# A nanobody against a Dechloromonas STAS domain

A phenylalanine on a β-strand marked the site on this STAS domain-containing protein from Dechloromonas. Beside it lay a hydrophobic helix face, with lysines toward the helix's far end.

Target: MGQIKQHAADTGDQRFDVDLSGVTSLDSAALGMLLILHDSQQAKGKPVALRNCSKAAKENLYLANLQKHFSID

Starting nanobody: QVQLQESGGGLVQAGGSLRLSCAASGSILSTYNVGWYRQAPGKEREFVATILEVGIKVYADSVKGRFTISRDNAKNTVYLQMNSLKPEDTAVYYCAVFRGTDIGEPPRDAYWGQGTQVTVSS

Predicted complex (target, then binder):
Amino acid sequence: MGQIKQHAADTGDQRFDVDLSGVTSLDSAALGMLLILHDSQQAKGKPVALRNCSKAAKENLYLANLQKHFSID
Amino acid sequence: QVQLQESGGGLVQAGGSLRLSCAASGSILSTYNVGWYRQAPGKEREFVATILEVGIKVYADSVKGRFTISRDNAKNTVYLQMNSLKPEDTAVYYCAVFRGTDIGEPPRDAYWGQGTQVTVSS
């Protein structure tokens, strides 16, 4: 059974906040997971926030042209 | 078979802190996503925080800045540090161990702990 694409119980404030502390770089699997998170939150009109993003992780996002999808601190 | 042992729940006054633990045997937690979910009486289970296999940490917006998830690989244990607790944080907290990318609703073959009660009084 695949994922049910419903609002997370419609509880009102169910937005994801991503903390990248301890993540030194983002490989293609990690970038893919972040894109899936972006896609799920885009339907709710809320950008996903990435916090504590390292220089290398920012570079990985930039090279994959994904940085524009996120609020990066 | 993965066996999960949760601990650290209890009664605490608003503004207080608790640290929940999810210790596993029979599997290496660092090769899984490990998440915390909570359920208050009469409500559906809701996402709190997850640490992905790759080390990415994701929080529900309602707990960011107050809760911190971490993993201690040497002890094969995942922690949820809960600070600045509020009465609305009162719930049974469950640890879930799973693979895949849907952190909002872990798959049916996820391993779940039995839950630990957290009660925050005003």
């Amino acid at each position: 059974m695949g994922q049910i694409k419903q609002h997370a119980a419609d509880t009102g404030d169910q937005r994801f906040d991503v903390d990248l502390s301890g993540v030194t770089s983002l490989d293609s699997a990690a970038l893919g997971m972040l894109l899936i998170l972006h896609d799920s939150q885009q339907a709710k009109g809320k950008p996903v926030a990435l916090r504590n993003c390292s220089k290398a992780a920012k570079e990985n996002l930039y090279l994959a042209n994904l940085q524009k999808h996120f609020s990066i601190d | 078979q993965v066996q999960l042992q949760e601990s650290g729940g209890g009664l605490v006054q608003a503004g207080g802190s608790l640290r929940l633990s999810c210790a596993a045997s029979g599997s290496i937690l660092s090769t899984y996503n490990v998440g915390w979910y909570r359920q208050a009486p009469g409500k559906e289970r809701e996402f709190v925080a997850t640490i992905l296999e790759v080390g990415i940490k994701v929080y529900a917006d309602s707990v960011k800045g107050r809760f911190t998830i971490s993993r201690d690989n040497a002890k094969n244990t995942v922690y949820l540090q809960m600070n600045s607790l509020k009465p609305e944080d009162t719930a049974v907290y469950y640890c879930a161990v799973f693979r895949g990318t849907d952190i909002g609703e872990p798959p049916r073959d996820a391993y779940w702990g039995q839950g630990t009660q957290v009660t925050v009084s005003s």

The binder's CDR2 paired with that strand through backbone hydrogen bonds, while its Phe47, Val58 and Ile103 gathered around target Phe16. Numbering is sequential along each chain, not by an antibody scheme. All structures and binding outcomes here were predicted by computer, not measured.

## Step 1: L52R, Y59W

In CDR2, Leu52 grazed target Met33, and Tyr59 made a backbone hydrogen bond with target Asp17. The variant scored far below the start and had no reliable pose. Arginine may have been too polar beside Met33, or tryptophan too bulky.

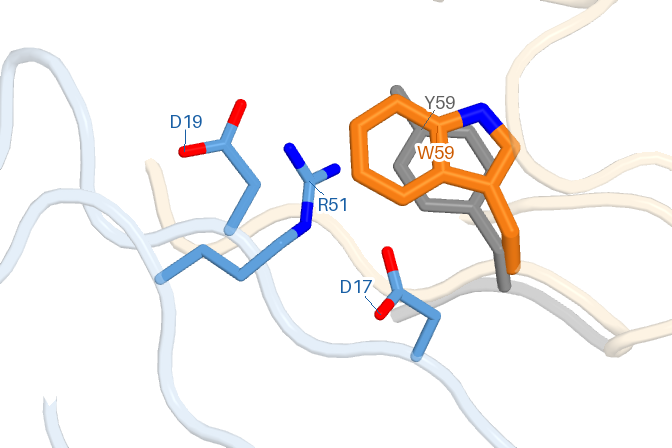
Y59W near target Asp17, Asp19 and Arg51, with the old side chain gray, the new one orange and target residues blue. In every panel, a dashed line is a polar contact in that particular model; a bond that most other predictions lack is treated as absent in the text.

## Step 2: Y59W, I103P

The same tryptophan came with proline at Ile103, a CDR3 residue lying against target Phe16 and Leu37. Predicted affinity was far lower. No convincing pose emerged; proline could have distorted the loop while removing hydrophobic contact.

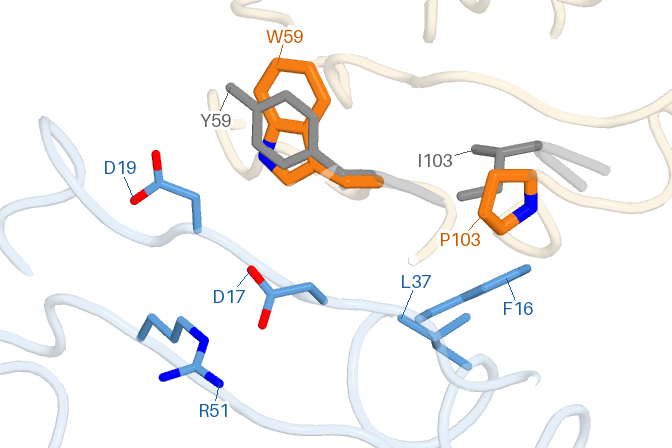
Y59W and I103P with target Phe16, Asp17 and Leu37.

## Step 3: G55A, I56L, V58W

Binder Gly55 skimmed target Ser21 and Val23, Ile56 met Leu20 and Leu34, and Val58 met Phe16 and Val18. The combination ranked worse than the start. Its placement was uncertain, perhaps because added bulk crowded the paired strands.

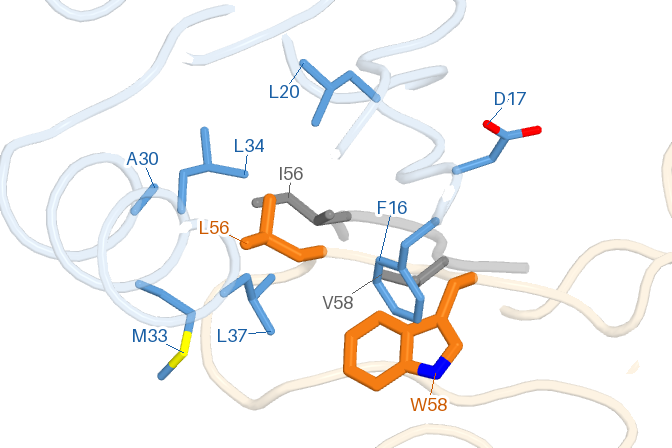
I56L and V58W among target Phe16, Leu20 and Leu34.

## Step 4: K57A, Y59A

Binder Lys57 and Tyr59 bonded backbone to backbone with target Asp19 and Asp17, respectively. The alanines were disfavored by the calculation. The pose shifted, and Ala57 kept its bond while Ala59 lost steady contact, suggesting that the tyrosine had helped position its own backbone.

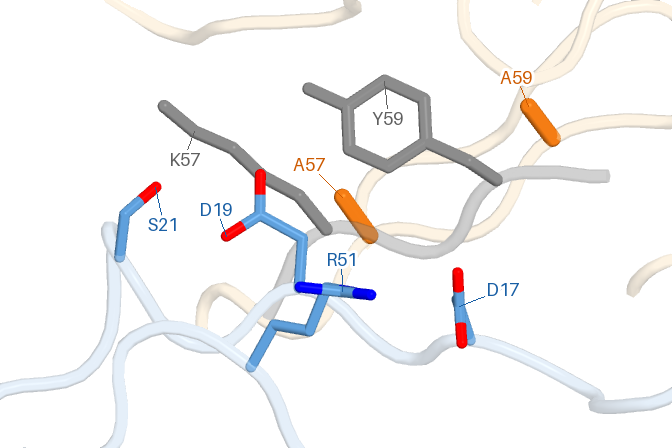
K57A and Y59A beside target Asp17, Asp19 and Ser21.

## Step 5: I56S, Y59N, I103V

Smaller residues replaced those touching target Leu20 and Leu34, Asp17, and Phe16 and Leu37. They were predicted to destabilize the complex greatly. The binder found no dependable position, plausibly because both loops gave up hydrophobic surface.

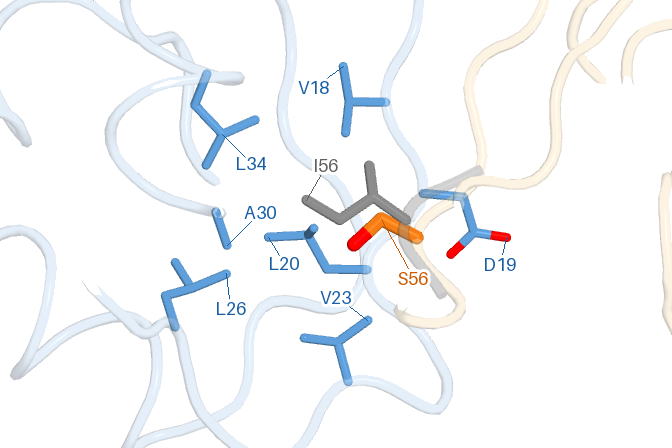
I56S, laid onto the earlier pose, near target Leu20 and Leu34.

## Step 6: I56V, V58Y, Y59V

These CDR2 positions faced the target's Leu20 and Leu34, Phe16 and Val18, and Asp17. The variant ranked far worse, with no trustworthy pose. As in step 3, an aromatic ring may have been too large for the space Val58 occupied.

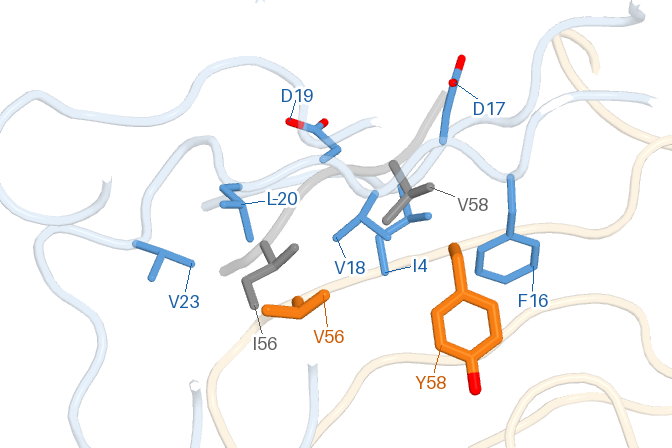
I56V and V58Y near target Phe16, Val18 and Leu20.

## Step 7: I56K, Y59K, D102E

Binder Ile56 sat against the two target leucines and Tyr59 beside Asp17, while Asp102 in CDR3 had no steady partner. Predicted affinity fell far below that of the start. No pose was secure, and burying lysine among leucines was one likely cost.

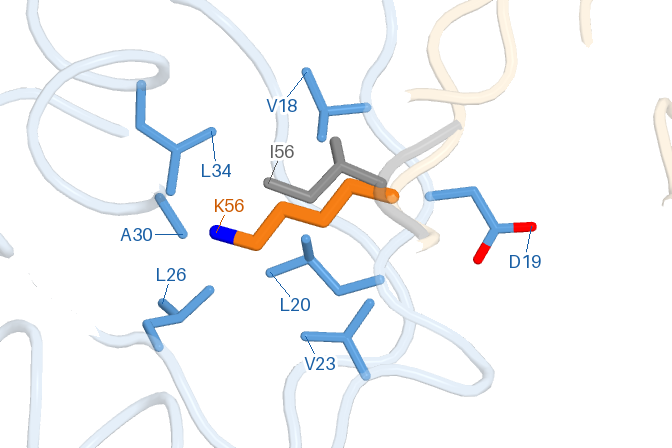
I56K, superimposed on the earlier pose, near target Leu20, Val23 and Leu34.

## Step 8: L52G, Y59F

These edits removed the side chain brushing target Met33 and the hydroxyl of the tyrosine paired with target Asp17. The calculation strongly disfavored them and settled on no pose. Glycine may have loosened CDR2, though the missing hydroxyl could also have mattered.

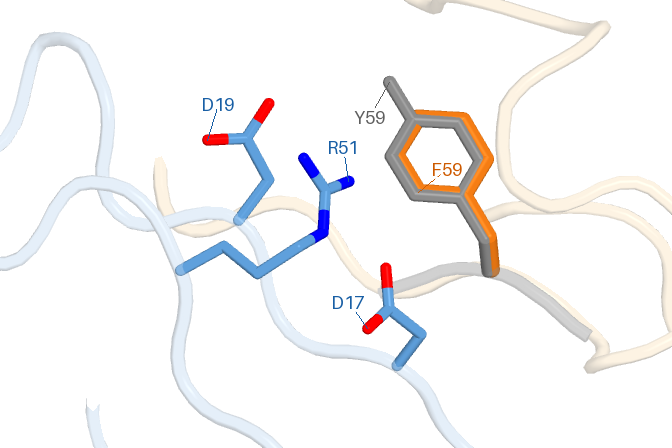
Y59F, laid onto the earlier pose, near target Asp17, Asp19 and Arg51.

## Step 9: G55W, Y59W, I103V

Binder Gly55 lay lightly against target Ser21 and Val23, Tyr59 bonded to Asp17, and Ile103 touched Phe16 and Leu37. The variant scored far below the start. It could not be placed confidently, possibly because two tryptophans overfilled the CDR2 contact.

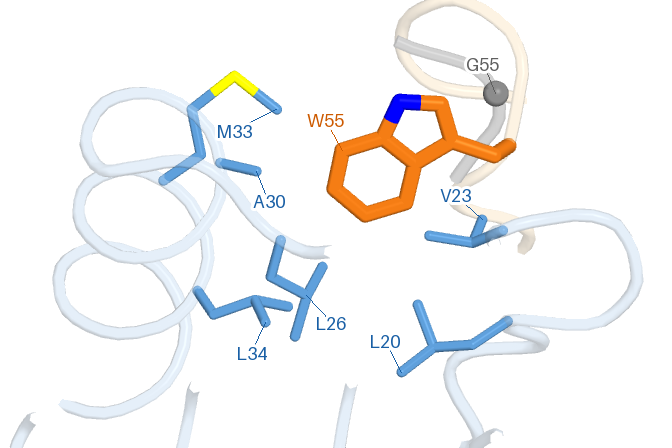
G55W near target Leu20, Val23 and Leu26.

## Step 10: K57N, T101L, D102K

Binder Lys57 paired with target Asp19, Thr101 rested on Met33 and Ile36, and Asp102 was unengaged. This set ranked worse, so the start remained the running best. The pose moved, but those contacts persisted and did not explain the loss. Lys102 may have been repelled by the target's lysines.

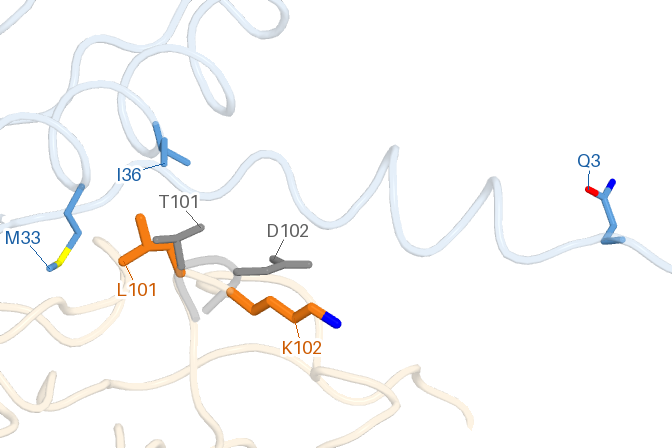
T101L and D102K with target Gln3, Met33 and Ile36.

## Step 11: I56G, D102E, G104D

Binder Ile56 contacted target Leu20 and Leu34, whereas Asp102 and Gly104 had no steady partners. The variant scored above the start and became the running best.

In a shifted pose, Glu102 hydrogen-bonded to target Ser40 and formed a salt bridge with Lys44, Asp104 bridged to Lys44 and Lys46, and Thr101 reached Leu37. Gly56 only skimmed the surface, and the binder lost its Phe47 packing and the backbone bonds of Tyr59 and Asp61. The new charge pairs probably outweighed these losses, though no edit was isolated.

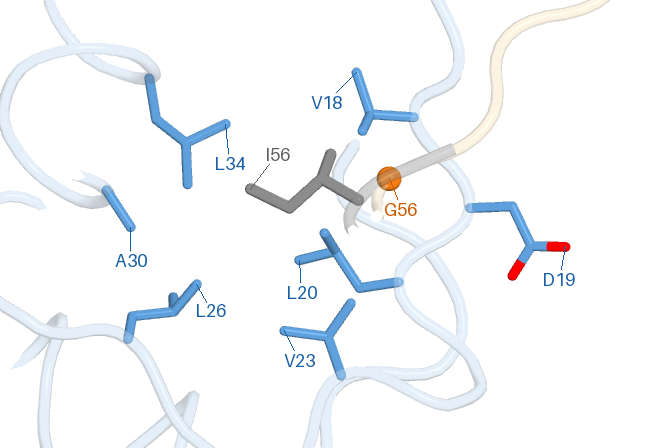
I56G near target Val18, Leu20, Val23 and Leu34.

## Step 12: E53N, I103V, A110G

In the new running best, Glu53 leaned on target Met33, Ile103 touched Phe16, and Ala110 made no lasting contact. Predicted affinity was lower after the edits. Asn53 hardly reached Met33, while Val103 stayed on Phe16, joined by binder Asp104. The shorter side chains may have packed less fully.

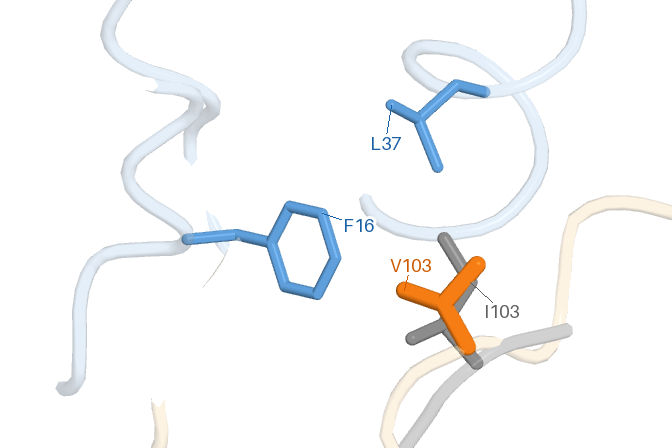
I103V beside target Phe16 and Leu37.

## Step 13: V54A, G56A, K57G

Binder Val54 covered target Ala30 and Met33, Gly56 grazed the surface around Leu20, and Lys57 paired with Asp19. The result ranked far worse than the running best and lacked a reliable pose. Trimming the valine and putting a flexible glycine in the strand could each have unseated CDR2.

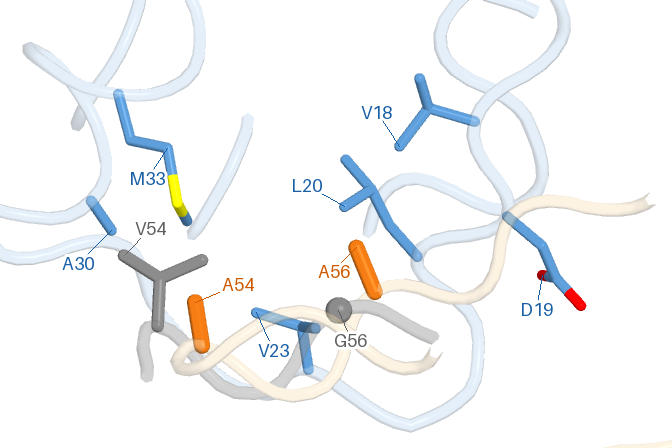
V54A and G56A near target Leu20, Ala30 and Met33.

## Step 14: E53N, I103V

The residues on target Met33 and Phe16 were changed as in step 12, with Ala110 left alone. The pair was predicted to destabilize the complex, so a loss did not require A110G. Both contacts survived and binder Asp104 again met Phe16, leaving the cause unclear.

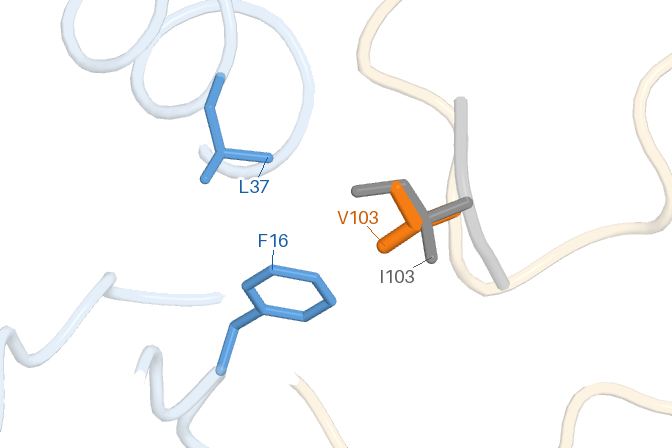
I103V with target Phe16 and Leu37.

## Step 15: L52N, G56L, E102D

Binder Leu52 now lay against target Met33, Gly56 made only glancing contact, and Glu102 held Ser40 and Lys44. The variant scored far below the running best.

The pose shifted, with Leu56 meeting target Val18, Met33 and Leu34. The binder regained its Phe47 and Tyr59 contacts, but Asp102 had no steady partner, Asn52 scarcely touched Met33, and Val54 left the helix. Losing both helix packing and a salt bridge probably cost more than the leucine supplied.

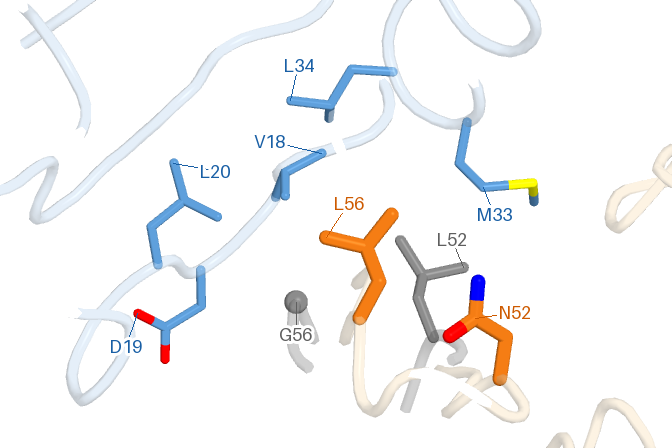
G56L and L52N near target Val18, Met33 and Leu34.

## Step 16: L29I, G56I

Leu29 in CDR1 had no steady target contact, and Gly56 brushed target Val18, Asp19, Leu20 and Val23. The pair was favored by the calculation and carried forward.

Ile56 again nestled against target Leu20 and Leu34, binder Lys57 gained hydrogen bonds to Ser21, and binder Asp61 formed a salt bridge with Lys46. The contacts of Val54 with Met33, Thr101 with Leu37 and Glu102 with Ser40 lapsed. Refilling the hydrophobic patch was the likelier source of the gain, although L29I was never tested alone.

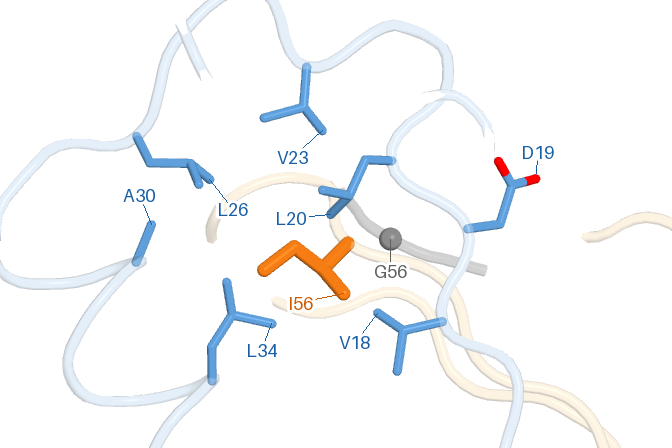
G56I among target Val18, Leu20, Val23 and Leu34.

## The final design

Step 16 gave the overall best: QVQLQESGGGLVQAGGSLRLSCAASGSIISTYNVGWYRQAPGKEREFVATILEVGIKVYADSVKGRFTISRDNAKNTVYLQMNSLKPEDTAVYYCAVFRGTEIDEPPRDAYWGQGTQVTVSS

It differed from the start by L29I, D102E and G104D and ranked far better, with moderate confidence in its predicted interface.

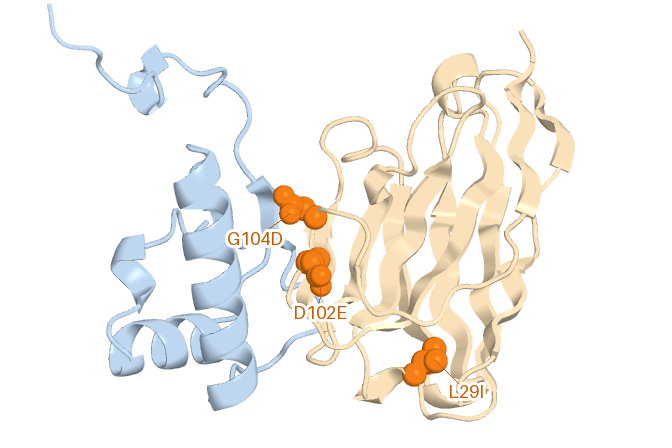
The final complex, with the target pale blue, the binder pale orange and side chains that differ from the start as orange spheres.

## What the target wants

The predictions favored a CDR2 strand with compact, branched side chains: Val54 on target Ala30, Ile56 on Leu20 and Leu34, and Val58 on Phe16 and Val18. Binder Lys57 anchored it to target Asp19 and Ser21, while framework Asp61 and Lys64 paired with target Lys46 and Asp17.

In CDR3, they favored Thr101 on target Ile36 and a hydrophobic Ile103 on Met33 and Leu37, flanked by acids. Binder Asp104 finally touched target Phe16, hydrogen-bonded to Gln41 and formed a salt bridge with Lys44. Glu102 was retained but was not among the final contacts.

Disfavored designs carried aromatics at binder positions 55 or 58, polar residues at 56, lysine at 102, or replacements for Leu52, Tyr59 or Ile103. These edits always came with others, so each was a caution rather than a demonstrated cause.